A lysine projects from a helix of the target, a bacterial plasmid stabilization protein, and meets three aspartates of the starting antibody Fv. Every structure and binding effect described here is computed, not measured.

Target: MLKIVRPDSYIKRELKFFKKHSELIDQYSKALKLLSINPHHRSLRLHAIKTKQCHSISINMQYRVLLTLRLMNDGKIVLIDIGNHDVYLN

Starting design: VH: QVQLVQSGAEVKKPGASVKVSCKGSGYNKVSVFIHWVRQAPGQRLEWIGEIWLFDSKTKYNQKFKGRVTLTVDISASTAYMELSSLRSEDTAVYYCARNDQKTDSLIWGQGTLVTVSS VL: DVVMTQSPLSLPVTPGEPASISCRSSQSLVDDDGDIELNWYLQKPGQSPQLLIYGASNRFSGVPDRFSGSGSGTDFTLKISRVEAEDVGVYYCMQGLEKPHTFGQGTKVEIK

Predicted starting complex, target first:
């Protein structure tokens, strides 16, 4: 299984996000489990974000909730941010 | 229901170690962490550290560096704090607390008295 | 470390009268998103601390509306509009912005 790394900056964002969206916690937990097994799993919808040199996966399609991450050469997956699609339009 | 139940009071000699348990629920959720805080007689509350339950990531107050170890057993829904090289000034009530996911604030266990005496 | 200073440290009150507790931090508790990382706890005699106010001004579920919090930046206040006998105990402010998280000295509220 790939190692998921959550930096302190990400943990802050995660906590703030789930204050507003506690109903999505179970979907998020499932997505992280799939991510650790296979980041290319179809349900994750892995997508490159070239302007930020990272990737996104979909946590929730209805509210357009994305998780941004960086796939490292050593097999680690570093989490960056979680939020609505509009957060990443820049 | 979020309820934290801690292990019972302990009496230890200087130089020994103590391990306090904190049983709760929902420890398998990714947004949960357990804090440890102590209160010595007549002293203010001191934050000892925290453990992030998803990946067991820890942060420690530098004051306790090298003497405290935080662990979790997800299957038993139990977090642990072990404090080594005990001194008389470590006599305190030790609390565990978890974050409330909506408020990002502390919901406390009942406390565990640890007495260090010769 | 962020130093938290409460005043007064002892607050004898007459039931039915208001009470006010001050908490001052050595640095701003406003985070990058504008949220205030200041909480108030009450430790009743023989009990563990319990949450009253989070984010400086938000009452936790089940907390009576006679409790209110205010302030931003470095200066914070907890008010009890009419003190009841069940309100006795030690009140603590806590900052959650920086680690280690730190607490005020506590304010002991008691009936005179």
């Amino acid at each position: 299984m790939l190692k998921i790394v959550r930096p302190d900056s990400y943990i802050k964002r995660e906590l703030k996000f789930f204050k507003k969206h506690s109903e999505l916690i179970d979907q998020y937990s499932k997505a992280l489990k799939l991510l650790s097994i296979n980041p290319h799993h179809r349900s994750l919808r892995l997508h490159a974000i070239k302007t930020k040199q990272c990737h996104s996966i979909s946590i929730n399609m209805q509210y357009r909730v994305l998780l941004t991450l960086r796939l490292m050469n050593d097999g680690k997956i570093v989490l960056i941010d979680i939020g609505n699609h509009d957060v990443y339009l820049n | 229901q979020v309820q934290l139940v801690q292990s019972g009071a302990e009496v230890k000699k200087p130089g020994a170690s103590v391990k306090v348990s904190c049983k709760g629920s929902g420890y398998n959720k990714v947004s949960v962490f357990i804090h440890w805080v102590r209160q010595a007689p007549g002293q203010r509350l001191e934050w000892i550290g925290e453990i992030w339950l998803f990946d067991s990531k820890t942060k420690y107050n530098q004051k306790f560096k090298g003497r405290v170890t935080l662990t979790v057993d997800i299957s038993a829904s139990t977090a642990y704090m072990e404090l080594s090289s005990l001194r008389s000034e470590d006599t305190a009530v030790y609390y565990c607390a978890r974050n409330d996911q909506k408020t990002d604030s502390l919901i406390w266990g009942q406390g565990t008295l640890v007495t260090v005496s010769s | 470390d962020v130093v938290m200073t409460q005043s007064p440290l002892s607050l004898p009150v007459t039931p039915g009268e208001p009470a006010s507790i001050s908490c001052r931090s050595s640095q701003s508790l406003v985070d990058d998103d504008g949220d205030i990382e200041l909480n108030w706890y009450l430790q009743k005699p023989g009990q563990s601390p319990q949450l009253l106010i989070y984010g400086a001004s938000n009452r936790f579920s089940g907390v009576p509306d006679r409790f209110s919090g205010s302030g931003s930046g470095t200066d914070f206040t907890l008010k009890i509009s009419r003190v009841e006998a069940e309100d006795v105990g030690v009140y603590y402010c806590m900052q959650g912005l920086e680690k280690p998280h730190t607490f005020g000295q506590g304010t002991k509220v008691e009936i005179k």

Binder residues carry H: or L: for the heavy or light chain, numbered sequentially rather than by an antibody scheme. Target residues have no prefix.

Are H:Gln101→Val and L:Glu37→Tyr together predicted to be affinity-enhancing, affinity-reducing or neutral?

Result: Strongly affinity-enhancing in the prediction; this candidate becomes the running best. In CDR-H3, H:Gln101 rests against Ile25, whereas valine covers both Phe18 and Ile25, a nonpolar patch that plausibly suits it better. In CDR-L1, L:Glu37 has no steady contact, and tyrosine just grazes Lys16. Neither mutation can be credited alone.

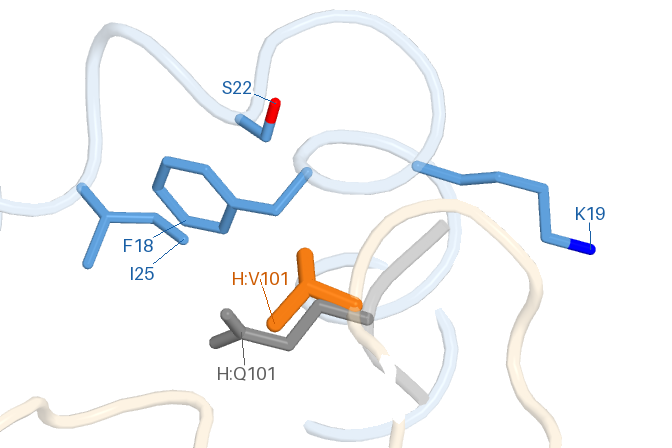
H:Gln101→Val near Phe18 and Ile25, with the old side chain gray, the new one orange and target residues blue. The close-ups each come from a single predicted structure, whose polar contacts are dashed; the text follows the consensus of the predictions, so the two can differ.

In which direction do H:Ser31→Gly, H:Phe54→Asn and L:Asp33→Glu shift predicted affinity?

Result: Downward; affinity is expected to drop. Glycine in CDR-H1 gives up the serine's hydrogen bond to Glu14, and asparagine in CDR-H2 loses the ring's contact with Leu32. L:Glu33 keeps the Lys16 salt bridge and adds one to Arg13, apparently too little to compensate.

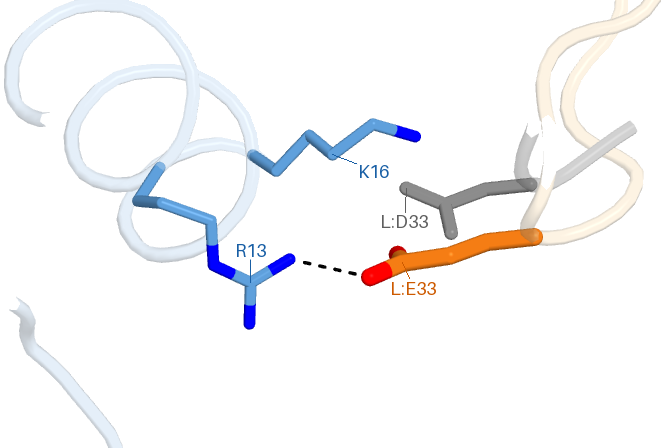
L:Asp33→Glu beside Arg13 and Lys16.

What do H:Phe54→Ile and L:Asp35→Gly do to the modelled strength of the complex?

Result: They are predicted to weaken it greatly. In the running best, H:Phe54 touches Leu32 and L:Asp35 pairs with Lys16. The mutations remove that ring and that charge, but the candidate cannot be placed reliably, so its contacts are unknown.

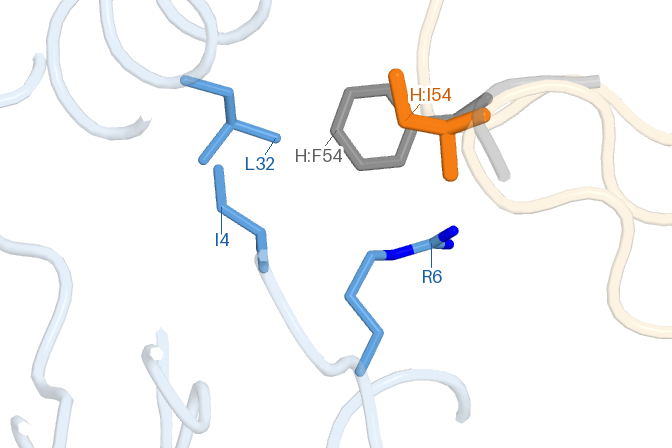
H:Phe54→Ile with Ile4, Arg6 and Leu32.

Is H:Trp52→Asp expected to harm binding?

Result: No, it is predicted to help, and it joins the running best. The CDR-H2 tryptophan lies against Ile11 and Leu15; aspartate instead forms a salt bridge with Arg6. H:Asp55 loses its own bridge to Arg6, and H:Lys57 leaves Ile11. A short acid here seems to be worth more than the bulky ring's packing.

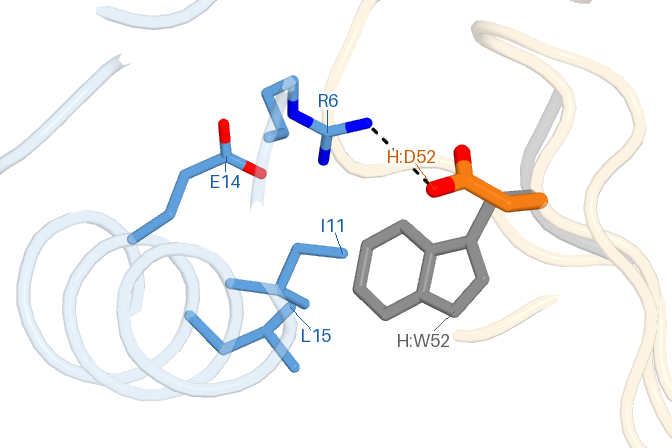
H:Trp52→Asp among Arg6, Ile11, Glu14 and Leu15.

Is the candidate with H:Lys29→Tyr, H:Val30→Arg and H:Asn99→Lys modelled as a stronger or weaker binder than the running best?

Result: Much weaker, by prediction. Tyrosine trades the Asp26 salt bridge for contact with Lys33. Arginine picks up Asp26 and Ile25 but abandons valine's packing against Arg6, Tyr28, Ser29 and Leu32, along with a backbone hydrogen bond to Ser29. Position H:99 only brushes Leu15 either way. Losing the compact CDR-H1 fit may contribute.

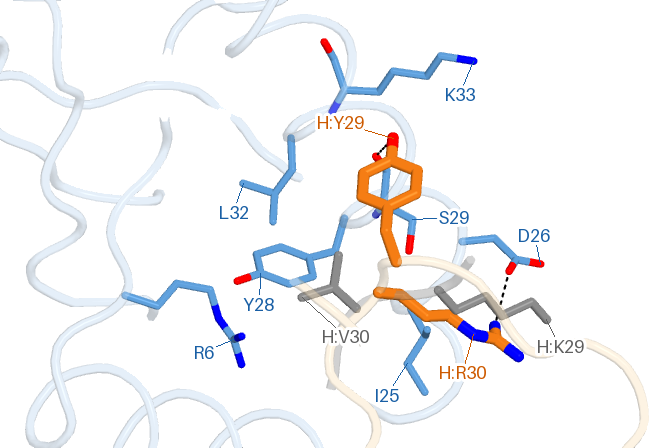
H:Val30→Arg and H:Lys29→Tyr near Asp26, Tyr28, Ser29 and Lys33.

A colleague expects H:Val30→Pro, H:Ser31→Val and H:Lys102→Glu to impair binding. Does the prediction agree?

Result: No, predicted binding is stronger, and all three are carried forward. Proline sits against Ile25, Tyr28 and Ser29, giving up Arg6, Leu32 and the backbone hydrogen bond. H:Val31 exchanges serine's hydrogen bond to Glu14 for packing against Glu14, Leu15, Phe18 and Tyr28, plausibly filling a largely nonpolar hollow. H:Glu102 keeps lysine's contact with Ser22 and adds a hydrogen bond to it.

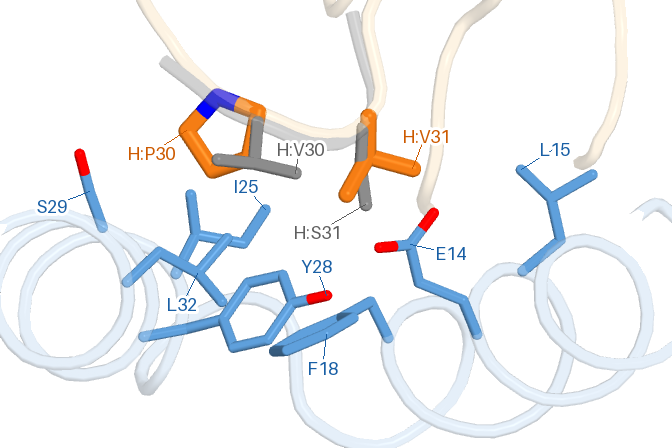
H:Val30→Pro and H:Ser31→Val with Glu14, Leu15, Phe18, Ile25, Tyr28 and Ser29.

How would you classify the predicted effect of H:Asp52→Glu, H:Phe54→Tyr and H:Lys57→His on affinity?

Result: Strongly affinity-reducing, as computed. The longer acid still pairs with Arg6 but comes close to Glu14, which may repel it. Tyrosine touches Leu32 instead of Ile4 and Arg6, where H:Phe54 now rests. Histidine touches Ile11 and hydrogen-bonds to Asp8, but lacks lysine's Asp8 salt bridge and its bond to the Arg6 backbone.

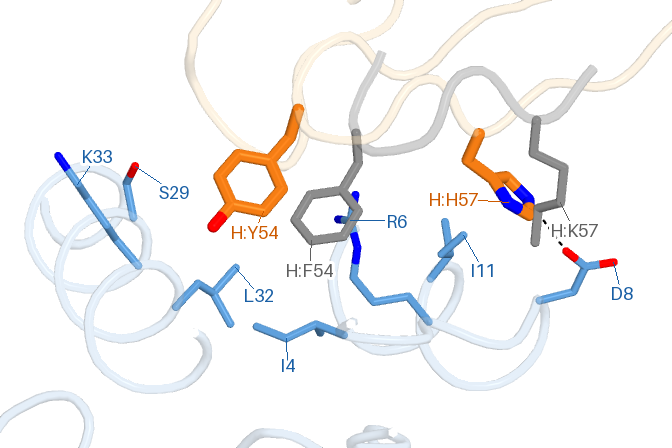
H:Phe54→Tyr and H:Lys57→His near Ile4, Arg6, Asp8, Ile11 and Leu32.

Which way do H:Phe54→Trp, H:Lys59→Ala and H:Asp104→Glu move computed affinity?

Result: Downward; a large drop is predicted. Tryptophan keeps Arg6 but swaps Ile4 for Leu32, and alanine forfeits a salt bridge to Asp8. H:Glu104 adds a salt bridge to the existing Lys19 contact, yet the losses appear to outweigh it.

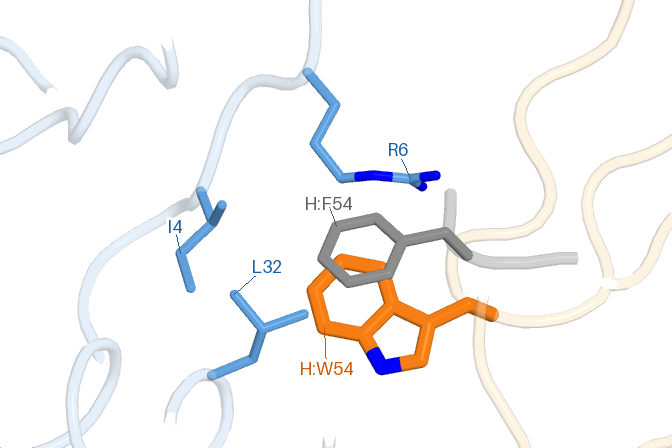
H:Phe54→Trp beside Ile4, Arg6 and Leu32.

What happens to the modelled strength of the complex with H:Pro30→Thr, H:Phe54→Ile and H:Val101→Gln?

Result: It is predicted to fall sharply. The replaced residues cover Ile25, Tyr28 and Ser29 (H:Pro30), Ile4 and Arg6 (H:Phe54), and Phe18 and Ile25 (H:Val101). No trustworthy arrangement emerges for the candidate, so contacts cannot show which change matters most.

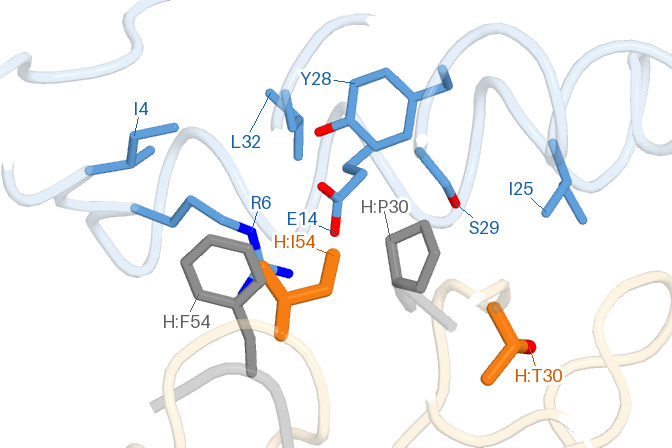
H:Pro30→Thr and H:Phe54→Ile with Ile4, Arg6, Ile25, Tyr28 and Ser29.

Is L:Asp35→Ile predicted to be harmful to binding?

Result: Yes, it is expected to hurt. Isoleucine still lies against Lys16 but cannot make aspartate's salt bridge. As this is the only mutation, it suggests that charge serves better here than nonpolar contact with the lysine.

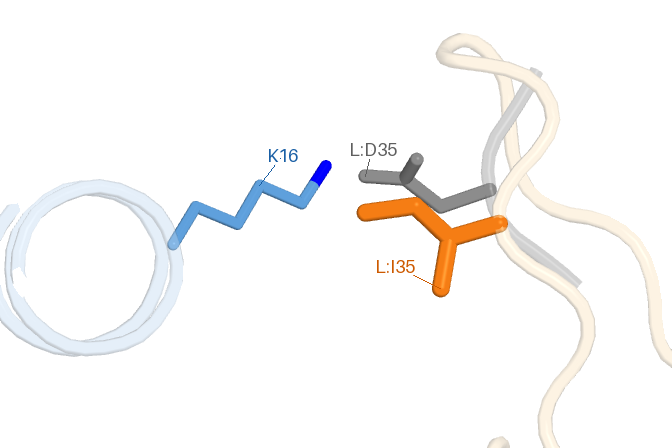
L:Asp35→Ile next to Lys16.

Does H:Phe54→His give a stronger or weaker predicted binder than the running best?

Result: Weaker, as modelled. Histidine retains Arg6 but touches Leu32 in place of Ile4, while H:Asp55 regains its Arg6 salt bridge. The smaller, more polar ring probably suits this partly hydrophobic surface less well.

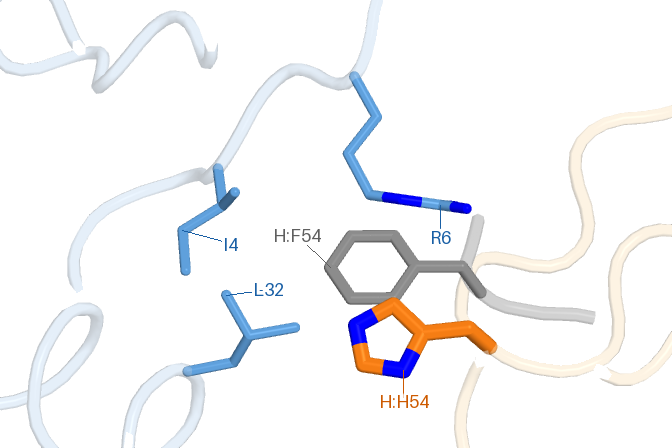
H:Phe54→His near Ile4, Arg6 and Leu32.

A colleague expects the H:Val31→Lys candidate to bind more poorly than the running best. Is that borne out?

Result: Yes, predicted binding is far poorer. Lysine forms a salt bridge with Glu14 and keeps Phe18, but loses Leu15 and Tyr28 and brings its charge near Arg6. Repulsion and lost packing likely cost more than the bridge returns.

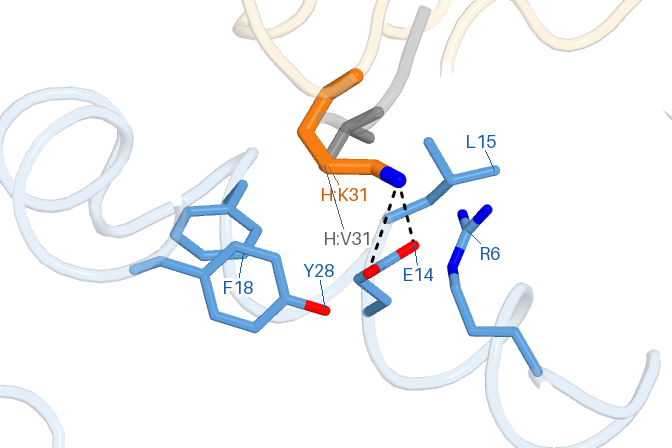
H:Val31→Lys among Arg6, Glu14, Leu15, Phe18 and Tyr28.

Is H:Pro30→Val computed to be affinity-enhancing, affinity-reducing or neutral?

Result: About neutral in the prediction, so proline stays. Valine holds Tyr28 and Ser29 and lets go of Ile25. Either compact side chain seems adequate, which suggests that the earlier joint gain owes more to H:Val31, H:Glu102 or both.

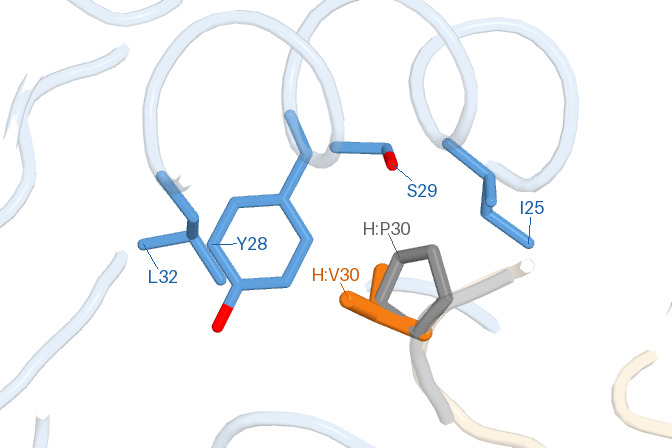
H:Pro30→Val beside Ile25, Tyr28, Ser29 and Leu32.

In which direction is affinity expected to shift with H:Asp52→Gly and H:Val101→Thr?

Result: Steeply downward, by prediction. Glycine loses the salt bridge and scarcely reaches Arg6. Threonine, shaped like valine but polar, keeps Ile25 and loses Phe18. Either loss, or both, could explain the drop.

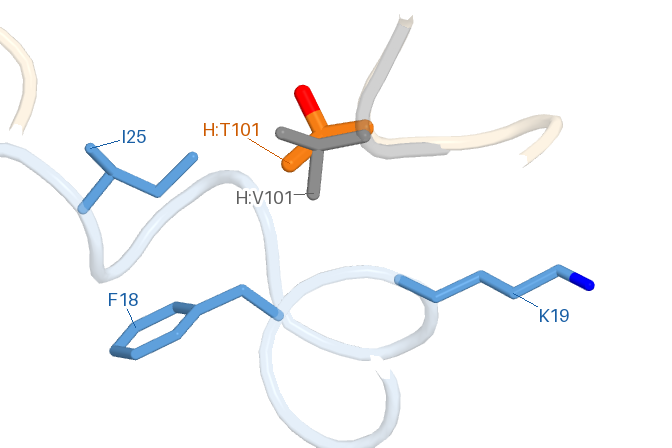
H:Val101→Thr with Phe18, Lys19 and Ile25.

What do H:Phe33→Tyr and L:Asp35→Ala do to the computed strength of the complex?

Result: They are predicted to weaken it. The CDR-H1 ring shifts from Ile11 to Leu15, and nearby H:Val31 loses Leu15 and Tyr28 while gaining Ile25. Alanine drops the Lys16 salt bridge, as isoleucine does, though its share of the effect is not isolated.

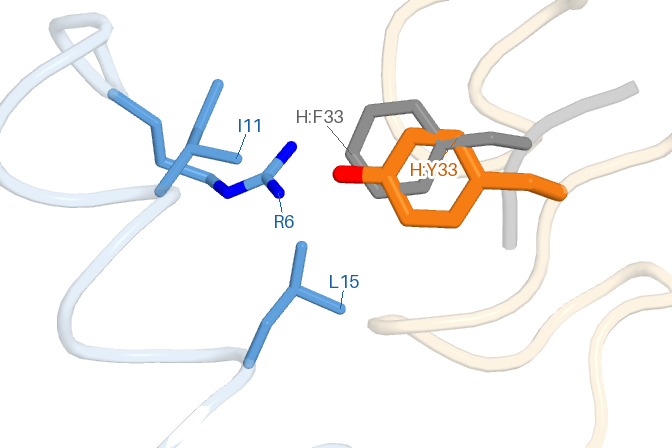
H:Phe33→Tyr near Arg6, Ile11 and Leu15.

Are H:Val31→Asn and H:Thr103→Asp expected to harm binding?

Result: Yes, the predicted harm is large. H:Val31 nestles among Glu14, Leu15, Phe18 and Tyr28, while H:Thr103 only skims Lys19. A polar amide may fit the valine's hollow badly, but the candidate's placement is too uncertain to confirm this.

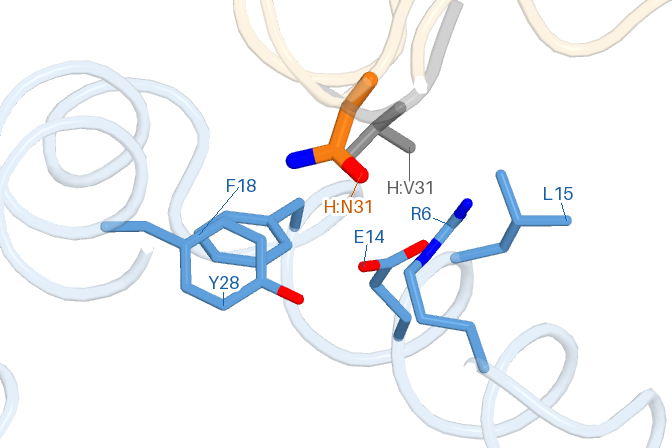
H:Val31→Asn, laid onto the earlier design's pose, with Glu14, Leu15, Phe18 and Tyr28.

The overall best carries H:Val30→Pro, H:Ser31→Val, H:Trp52→Asp, H:Gln101→Val, H:Lys102→Glu and L:Glu37→Tyr. It is predicted to bind far better than the start, with a confidently modelled interface.

Final design: VH: QVQLVQSGAEVKKPGASVKVSCKGSGYNKPVVFIHWVRQAPGQRLEWIGEIDLFDSKTKYNQKFKGRVTLTVDISASTAYMELSSLRSEDTAVYYCARNDVETDSLIWGQGTLVTVSS VL: DVVMTQSPLSLPVTPGEPASISCRSSQSLVDDDGDIYLNWYLQKPGQSPQLLIYGASNRFSGVPDRFSGSGSGTDFTLKISRVEAEDVGVYYCMQGLEKPHTFGQGTKVEIK

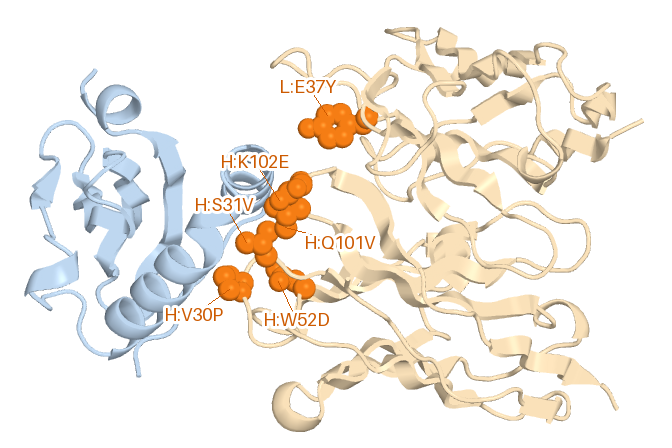
The whole final complex, with the target pale blue, the binder pale orange and side chains that differ from the start as orange spheres.

The predictions favor compact nonpolar side chains against the target's helices: valine at H:31 among Leu15, Phe18 and Tyr28, valine at H:101 on Phe18 and Ile25, and proline or valine at H:30. At H:54 they favor phenylalanine, against Ile4 and Arg6. Every candidate replacing it fares worse, although only histidine is tested alone.

Around this core they favor complementary charges: a short acid at H:52 for Arg6, CDR-L1 aspartates including L:Asp35 for Lys16, and lysines at H:29 for Asp26 and at H:57 and H:59 for Asp8. The case for those lysines rests on combined mutations. H:Glu102 and L:Tyr37 add hydrogen bonds to Ser22 and Lys16, respectively.

The predictions argue against polar or long charged side chains in the nonpolar core, against removing the acid at H:52 or L:35, and against salt bridges that also bring like charges together, a particular risk between Arg6 and Glu14.